Scientist: The target is a putative dioxygenase of the extradiol dioxygenase family, from Opitutaceae.

Its sequence is: MKHLLEDIAFIVYPVSDVARARAFYSGVLELAETANRDNAWVEYDIGHGTLAITHTFEHLQPGARGAVVAVEMADLDAVASILERKGIPWATGPFDSPACRGGSIRDPDGNELILHQRKNK

The starting design, an 86-residue minibinder, is: GEEFELDVTYTDADGVVHDLDDAPDFNLRARVVPDQDELSVLVWRYDRGILDAAHEEVDLDAVRRDGVTVDITLGELRFTINVTAQ

Backbone model:
Amino acid sequence: MKHLLEDIAFIVYPVSDVARARAFYSGVLELAETANRDNAWVEYDIGHGTLAITHTFEHLQPGARGAVVAVEMADLDAVASILERKGIPWATGPFDSPACRGGSIRDPDGNELILHQRKNK
Amino acid sequence: GEEFELDVTYTDADGVVHDLDDAPDFNLRARVVPDQDELSVLVWRYDRGILDAAHEEVDLDAVRRDGVTVDITLGELRFTINVTAQ
Repeated sequence: MKHLLEDIAFIVYPVSDVARARAFYSGVLELAETANRDNAWVEYDIGHGTLAITHTFEHLQPGARGAVVAVEMADLDAVASILERKGIPWATGPFDSPACRGGSIRDPDGNELILHQRKNK
Repeated sequence: GEEFELDVTYTDADGVVHDLDDAPDFNLRARVVPDQDELSVLVWRYDRGILDAAHEEVDLDAVRRDGVTVDITLGELRFTINVTAQ
């Protein structure tokens, strides 16, 4: 399949309550909604990718262990200041290693979002 | 871009009416999110990782013409929100 794959189309996070998840992503995090399909599927721009939330993926358990999206940022200190002001707790970290800095947060269903800053770009 | 104005009040569990701007619960928020022909009116309470939320959808054209009043229940709180276009 080499050269037949082009990009990641989206990452999907299962949620049990789309209104509650929207209040977190659109409200608390102030991310822009780039699509909303009947309040059942909502998309967010996370830079060079799309994060989708939905309740319609019945085989996915909200907040279960699995793949986790890691969002790259240029200024983790600025993001950490926003987390503190908004009262968003770290789920893991913050950590500082030779290669990177970061941590994670959780949405209302417990889905993890890793916040990541590379030290050597 | 188009801006919207929200006038937000709620009645608490004891029947007391608050203006959201003066409310004793500083963790309550309201926002509008436009999408095509609709406007979502979101209310939520976020406190140290715990989030409660509710929403209503309103016709964007109705907001533009005359404004819309929407009632939203969040737990025991009853919100009344007047939404107008700027």

What site does it cover?

Colleague: Mainly a helical stretch of the target, with nonpolar Ala19, Ala23, Phe24 and Val28 beside Arg20 and Arg22, plus nearby strand and loop residues. The binder lays its third, fourth and fifth strands across it. All structures and outcomes here are computed, so they are plausible guesses rather than measurements.

Scientist: What happens with Ser40Glu and Ala53Met in the binder?

Colleague: The modelled interaction gets much weaker. Ser40, on strand four, hydrogen-bonds to target Arg22, and Ala53, on strand five, rests against target Arg20. The mutant cannot be placed reliably, so its contacts are unknown. Glutamate might seem to suit arginine, but both swaps add bulk where room may be short.

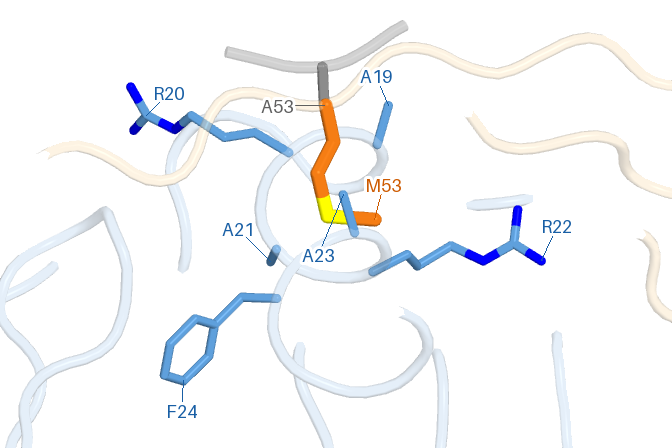
Ala53Met is overlaid on the earlier pose near target Arg20 and Ala23, with the old side chain gray, the new one orange and target residues blue. In every panel, a dashed line is a polar contact in that particular model; the text counts only contacts that most of the models share.

Scientist: And Leu51Phe with Glu57Met?

Colleague: That pair is predicted to be strongly deleterious, with no dependable binding geometry. On strand five, Leu51 nestles among target Arg20, Ala23, Phe24 and Pro108, while Glu57 hydrogen-bonds to target Asn39. A rigid ring may fit that patch poorly, and methionine is a poor substitute for a hydrogen-bonding carboxylate.

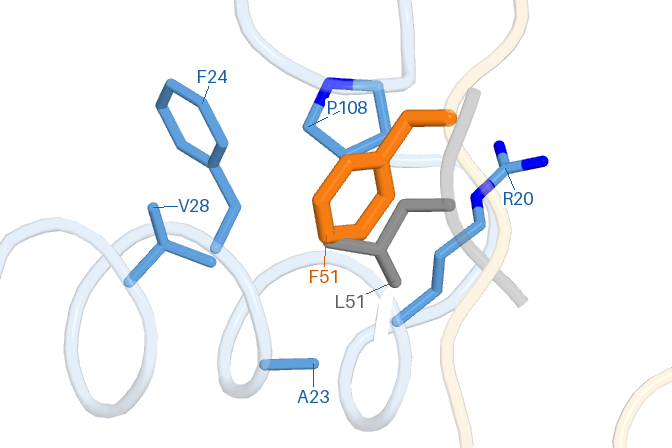
Leu51Phe is shown with target Ala23, Phe24 and Pro108.

Scientist: How about Leu51Pro and Ala53Ser?

Colleague: They are predicted to be very harmful, leaving the binder's position uncertain. Both original residues touch target Arg20. Proline lacks leucine's reach and the backbone NH used in strand pairing, so it may disturb the sheet too, though serine could share the blame.

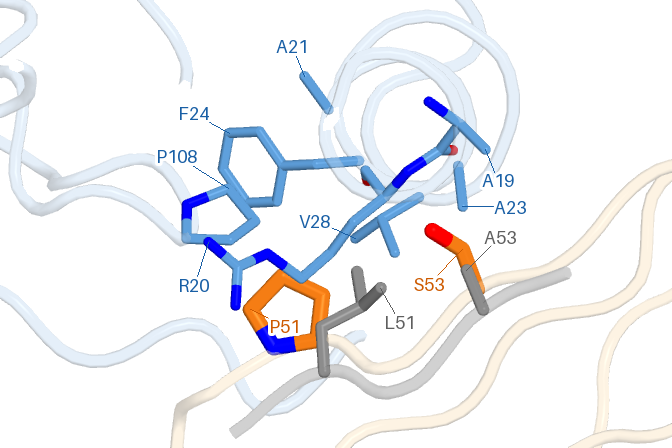
Leu51Pro and Ala53Ser are overlaid on the earlier pose beside target Arg20, Ala23 and Phe24.

Scientist: What do Asp35Glu, Tyr46Asp and Ala53Arg do?

Colleague: They greatly weaken the modelled interaction, and no trustworthy arrangement emerges. Asp35 only grazes target Asn36, but Tyr46, on strand four, covers target Phe24, Val28 and Ile88. Aspartate would put charge against that greasy patch, and the new arginine could be repelled by target Arg20.

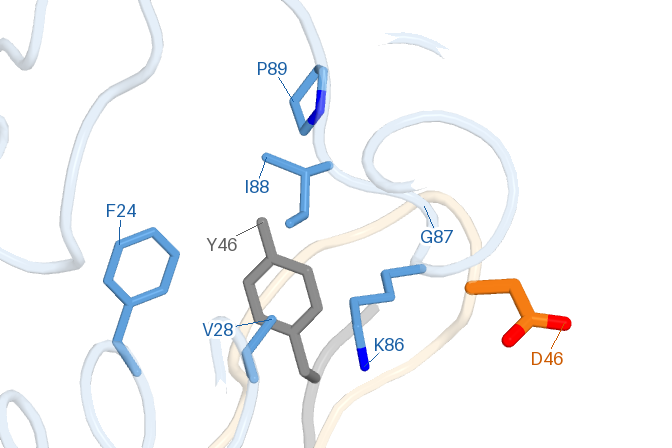
Tyr46Asp is superimposed on the earlier pose near target Phe24, Val28 and Ile88.

Scientist: What about Asp35His, Arg48Met and Ala53Trp?

Colleague: This mutant is predicted to be highly deleterious, and its contacts are unresolved. Asp35 has little contact to lose, as does the binder's loop residue Arg48, which skims target Gly87 and Pro89. That makes crowding by tryptophan near target Arg20 a reasonable suspicion.

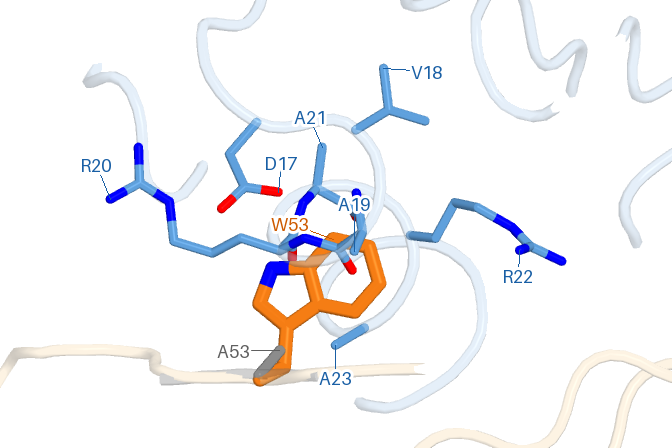
Ala53Trp is laid onto the earlier pose beside target Ala19, Arg20 and Ala23.

Scientist: And Leu42Trp, Arg48Phe and His55Tyr?

Colleague: The modelled interaction becomes far weaker, with no clear docking position. Leu42, on strand four, lies against target Arg22 and Ala23, and His55, on strand five, against target Ala19. Larger rings might hold the sheet off the helix, but the loop swap's effect cannot be separated.

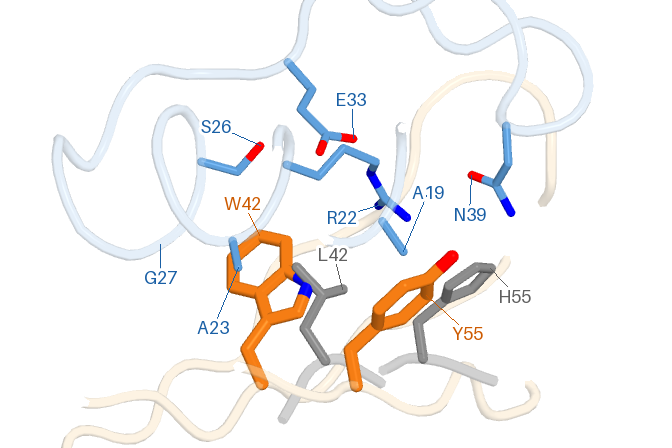
Leu42Trp and His55Tyr appear with target Ala19, Arg22 and Ala23.

Scientist: How do Arg31Val, Ser40Met and Leu51Ile fare?

Colleague: They are predicted to be harmful. Arg31, on strand three, hydrogen-bonds to the backbone of target Ser26, which valine's side chain cannot do. Methionine gives up the hydroxyl that bonds to target Arg22, and isoleucine changes the shape facing target Phe24. Any of these could matter, as the mutant's placement is unsure.

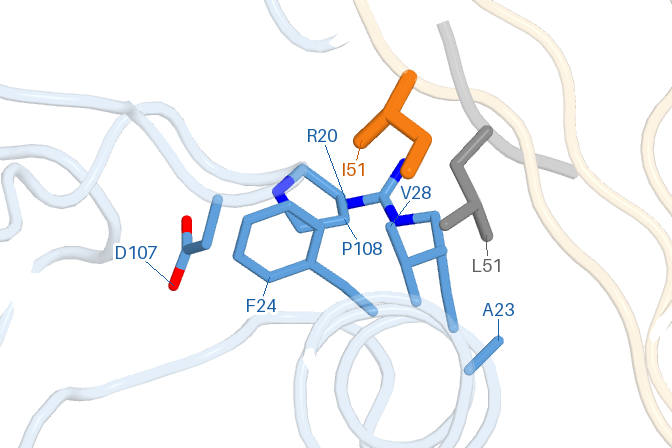
Leu51Ile is shown among target Ala23, Phe24 and Pro108.

Scientist: What of Asp35Trp with Arg48Val?

Colleague: The modelled interaction is much weaker, and the binder finds no convincing position. Both original residues make only glancing contact with the target, so the contacts don't explain this result. The starting design is still the running best.

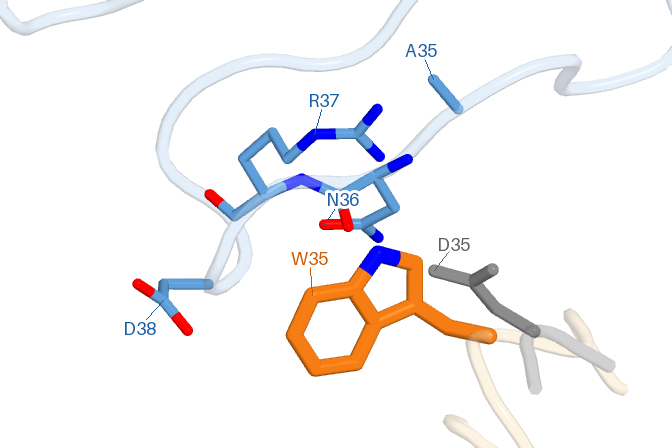
Asp35Trp is overlaid on the earlier pose near target Asn36 and Asp38.

Scientist: And Arg31Lys, Asp35Tyr and Arg48Asn?

Colleague: Together they are predicted to be beneficial, and this mutant becomes the running best. Lys31 keeps the bond to target Ser26's backbone, while Asn48 has no lasting contact. Tyr35, on strand three, spreads over target Asn36, Asp38 and Asn39, where aspartate hardly reached. Binder His55 gains a hydrogen bond to target Arg22 and contact with target Asn39, although binder Tyr46 loses target Phe24. The broad ring of Tyr35 plausibly helps, but no swap is isolated.

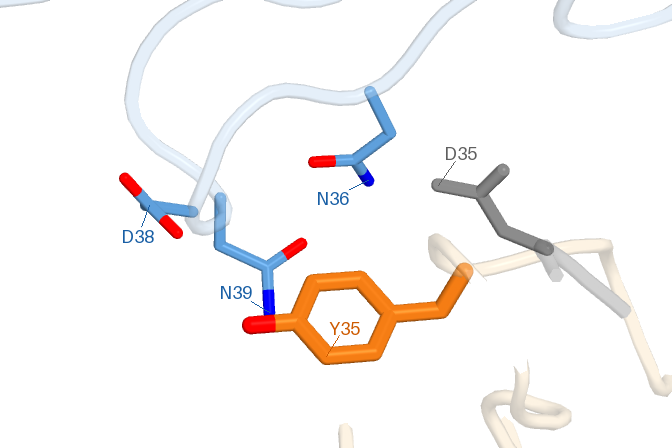
Asp35Tyr is shown with target Asn36, Asp38 and Asn39.

Scientist: From there, what do Lys31Leu and Leu51Asp do?

Colleague: They are predicted to be very harmful, with no reliable fit. Leucine cannot supply lysine's hydrogen bond to target Ser26, and burying aspartate against target Ala23, Phe24 and Pro108 would probably be costly, since it must shed water to sit there.

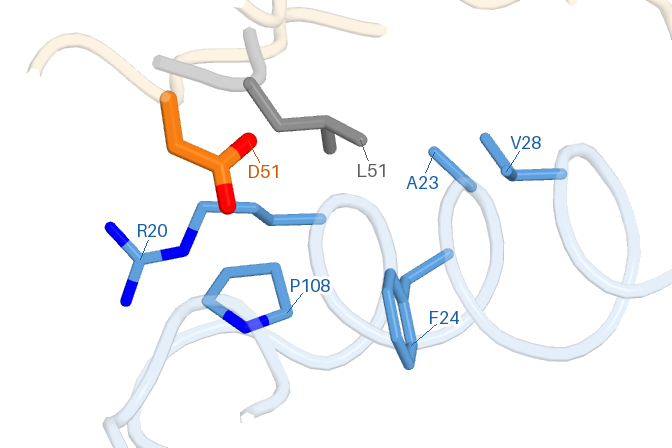
Leu51Asp appears beside target Arg20, Phe24 and Pro108.

Scientist: How about Tyr35Ser and Ala53Val?

Colleague: The modelled interaction weakens sharply. Ser35 retains only target Asn36. Val53 meets target Arg20 and Ala23, whereas alanine in the running best meets target Ala19. Binder Tyr46 regains target Phe24, but binder Leu42 and His55 lose their respective packing and hydrogen bond with target Arg22, and His55 leaves target Asn39. Losing the ring may cost surface while valine nudges the sheet aside.

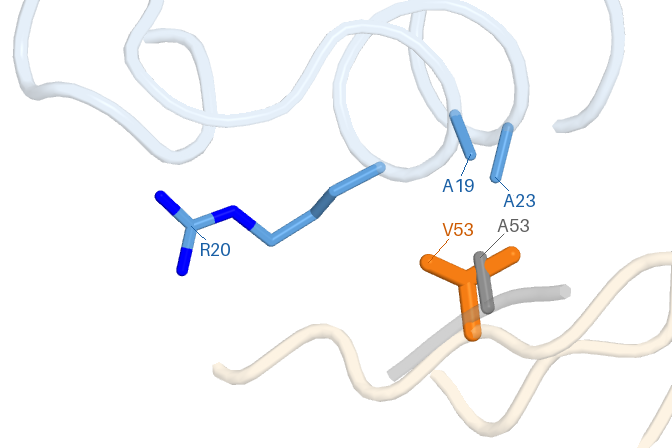
Ala53Val is shown with target Ala19, Arg20 and Ala23.

Scientist: And Lys31Gly, Leu51Met and His55Phe?

Colleague: That set is predicted to be deleterious. Gly31 loses the bond to target Ser26, and Phe55 keeps target Ala19 and Asn39 but loses Arg22. Met51 preserves leucine's contacts, while binder Val33 and Tyr46 pick up target Ser26 and Phe24, respectively. Glycine may also loosen its strand, though the cause remains open.

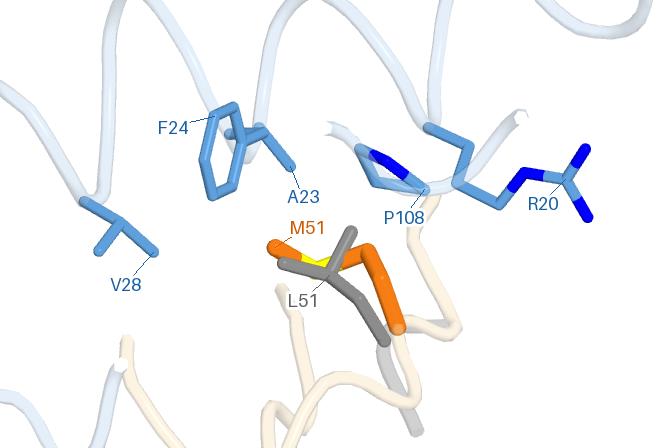
Leu51Met appears among target Arg20, Ala23, Phe24 and Pro108.

Scientist: What happens with Leu42Phe and His55Val?

Colleague: The modelled interaction gets stronger, and both swaps join the running best. Phe42 lies against target Arg22 and Ala23, as leucine does. Val55 keeps only target Ala19, so histidine's hydrogen bond appears dispensable here. Binder Tyr35 gains a hydrogen bond to target Asn36's backbone, and binder Val33 and Tyr46 gain target Ser26 and Phe24, respectively. A flat ring paired with compact, strand-favoring valine may seat the sheet better.

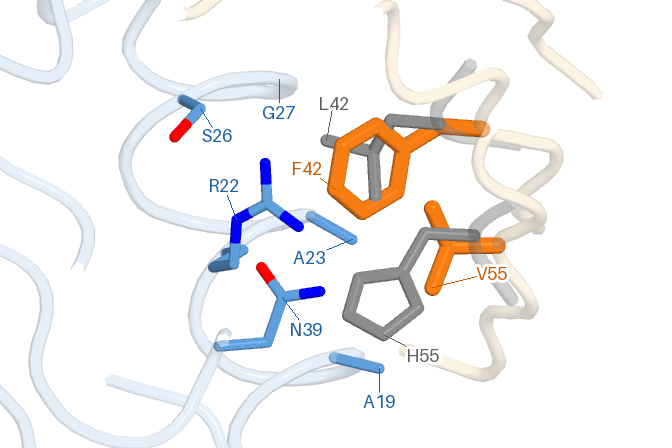
Leu42Phe and His55Val are shown with target Ala19, Arg22 and Ala23.

Scientist: And Thr9Arg with Leu51Met?

Colleague: The pair is predicted to be helpful and is carried into the running best. Position 9, on the binder's first strand, has no persistent target contact before or after. Met51 touches target Arg20, Ala23, Phe24 and Pro108, just like leucine, so the contacts don't explain the gain. Flexible methionine might fit more snugly, but it also appears in an earlier losing mutant and cannot take sole credit.

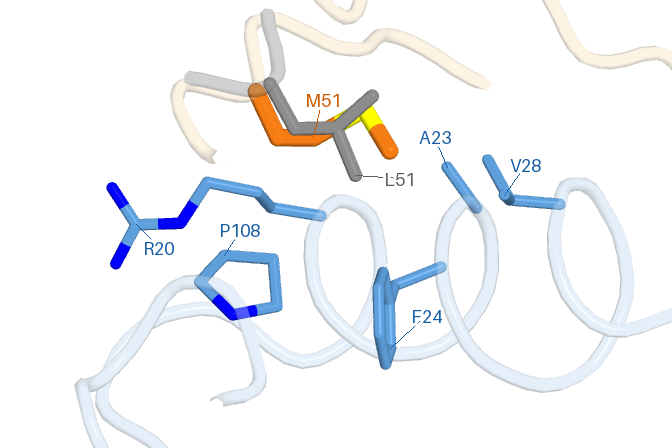
Leu51Met is drawn beside target Ala23, Phe24 and Pro108.

Scientist: What do Ala53Gln and Val55Arg do?

Colleague: They make the modelled interaction far weaker and its geometry uncertain. Ala53 now just brushes target Ala19, Arg20 and Ala23, and Val55 rests on target Ala19. Longer side chains may crowd the helix, and arginine brings positive charge near target Arg22.

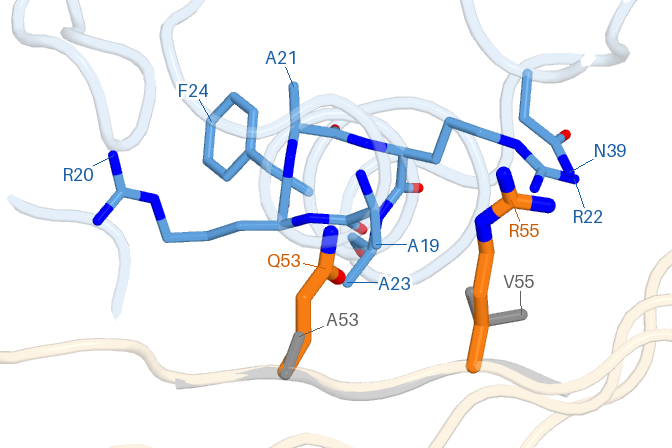
Ala53Gln and Val55Arg are overlaid on the earlier pose near target Ala19, Arg20 and Arg22.

Scientist: How about Phe42Glu and Glu57Leu?

Colleague: They are predicted to be severely deleterious, with no credible placement. In the running best, Glu57 forms a salt bridge with target Arg22 and a hydrogen bond with target Asn39, and leucine can make neither. Glutamate at binder position 42 apparently doesn't compensate, perhaps because it replaces the ring covering target Ala23.

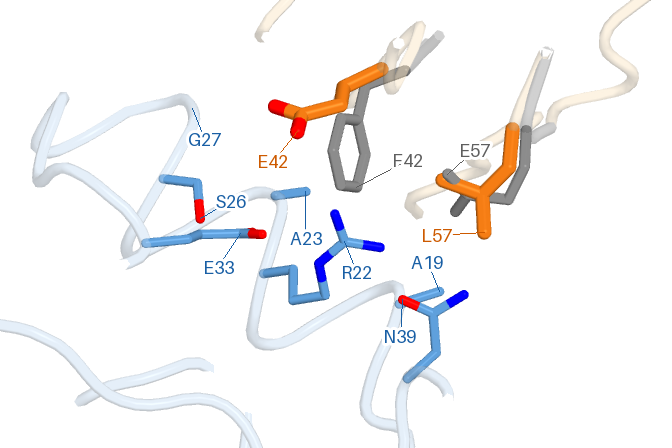
Phe42Glu and Glu57Leu are laid onto the earlier pose by target Arg22, Ala23 and Asn39.

Scientist: And Met51Gly with Glu57Ile?

Colleague: A much weaker modelled interaction results, and the new contacts cannot be assigned. Glycine would leave the patch around target Phe24 and Pro108 uncovered, while isoleucine would forfeit the polar links to target Arg22 and Asn39. Strand five probably loses its hold in both places.

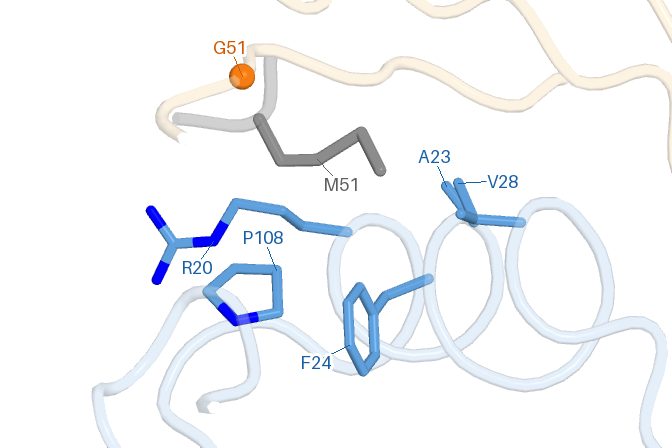
Met51Gly is shown with target Ala23, Phe24 and Pro108.

Scientist: What about Val33Phe, Met51Asp and Ala53Gln?

Colleague: These are predicted to be very harmful, leaving no settled arrangement. Val33, on strand three, fits against target Ser26 and Glu33, where phenylalanine may be too large. Aspartate again brings charge to a largely nonpolar patch, and glutamine adds bulk beside the target helix.

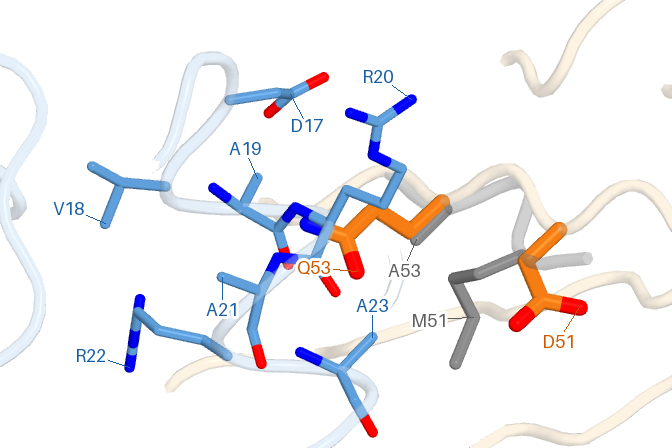
Met51Asp and Ala53Gln are superimposed on the earlier pose near target Ala19, Arg20 and Ala23.

Scientist: And Val33His, Trp44Tyr and Asn48Tyr?

Colleague: The modelled interaction gets much weaker. Tyr44, on strand four, keeps tryptophan's contacts with target Ala23, Gly27 and Val28, and Tyr48 merely skims target Gly87. His33 trades target Ser26 and Glu33 for packing and a backbone hydrogen bond at target Asn36, both of which binder Tyr35 loses. Binder Pro34 gains target Thr34, but binder Lys31 loses the salt bridge it now makes with target Glu30. Histidine may displace Tyr35, and the smaller ring at 44 may cover less surface.

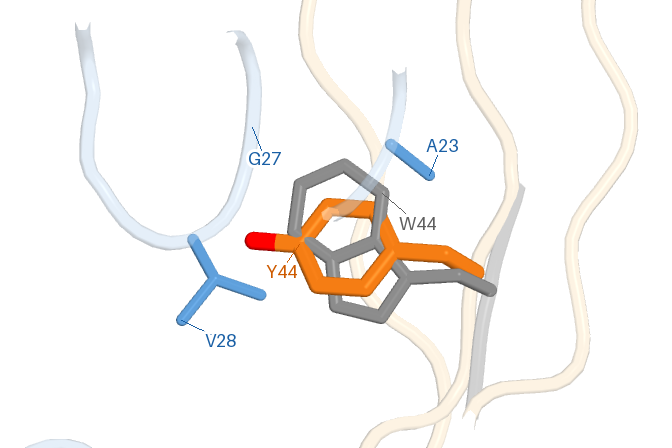
Trp44Tyr is shown with target Ala23, Gly27 and Val28.

Scientist: Which design is best overall?

Colleague: The one carrying Thr9Arg, Arg31Lys, Asp35Tyr, Leu42Phe, Arg48Asn, Leu51Met and His55Val. Its modelled interaction is far stronger than the starting design's, and its interface is confidently predicted.

Its sequence is: GEEFELDVRYTDADGVVHDLDDAPDFNLRAKVVPYQDELSVFVWRYDNGIMDAAVEEVDLDAVRRDGVTVDITLGELRFTINVTAQ

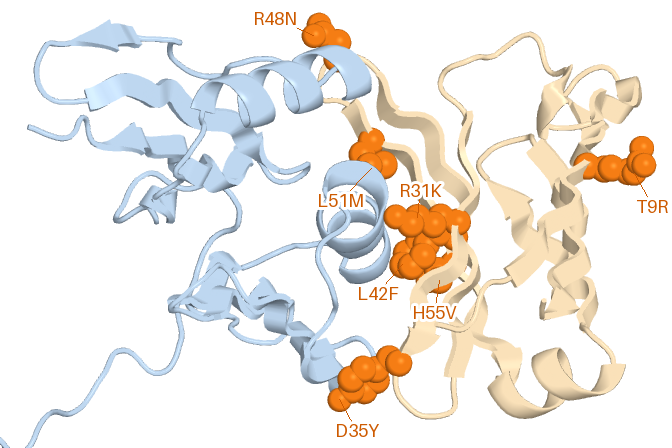
The whole complex shows the target in pale blue and the binder in pale orange, with side chains that differ from the start as orange spheres.

Scientist: So what does this target want from a binder?

Colleague: The predictions favor a nonpolar sheet face against the target helix. Aromatic binder residues Phe42, Trp44 and Tyr46 cover the surface from target Arg22 and Ala23 to Val28 and Ile88, with methionine or leucine at binder position 51 against target Phe24 and Pro108. Compact Ala53 and Val55 complete the binder's face.

Around it, they favor polar partners: binder Lys31 for target Glu30, binder Ser40 and Glu57 for target Arg22, and that same glutamate for target Asn39. Binder Tyr35 offers target Asn36 both a ring and a hydrogen bond, with small Val33 nearby on the binder's strand.

They disfavor acidic residues at binder positions 42, 46 and 51, glycine or proline at 51, anything larger than alanine at 53, rings at 33, and nonpolar replacements at 31, 40 and 57. Since every mutant combines swaps, each of these preferences is an inference.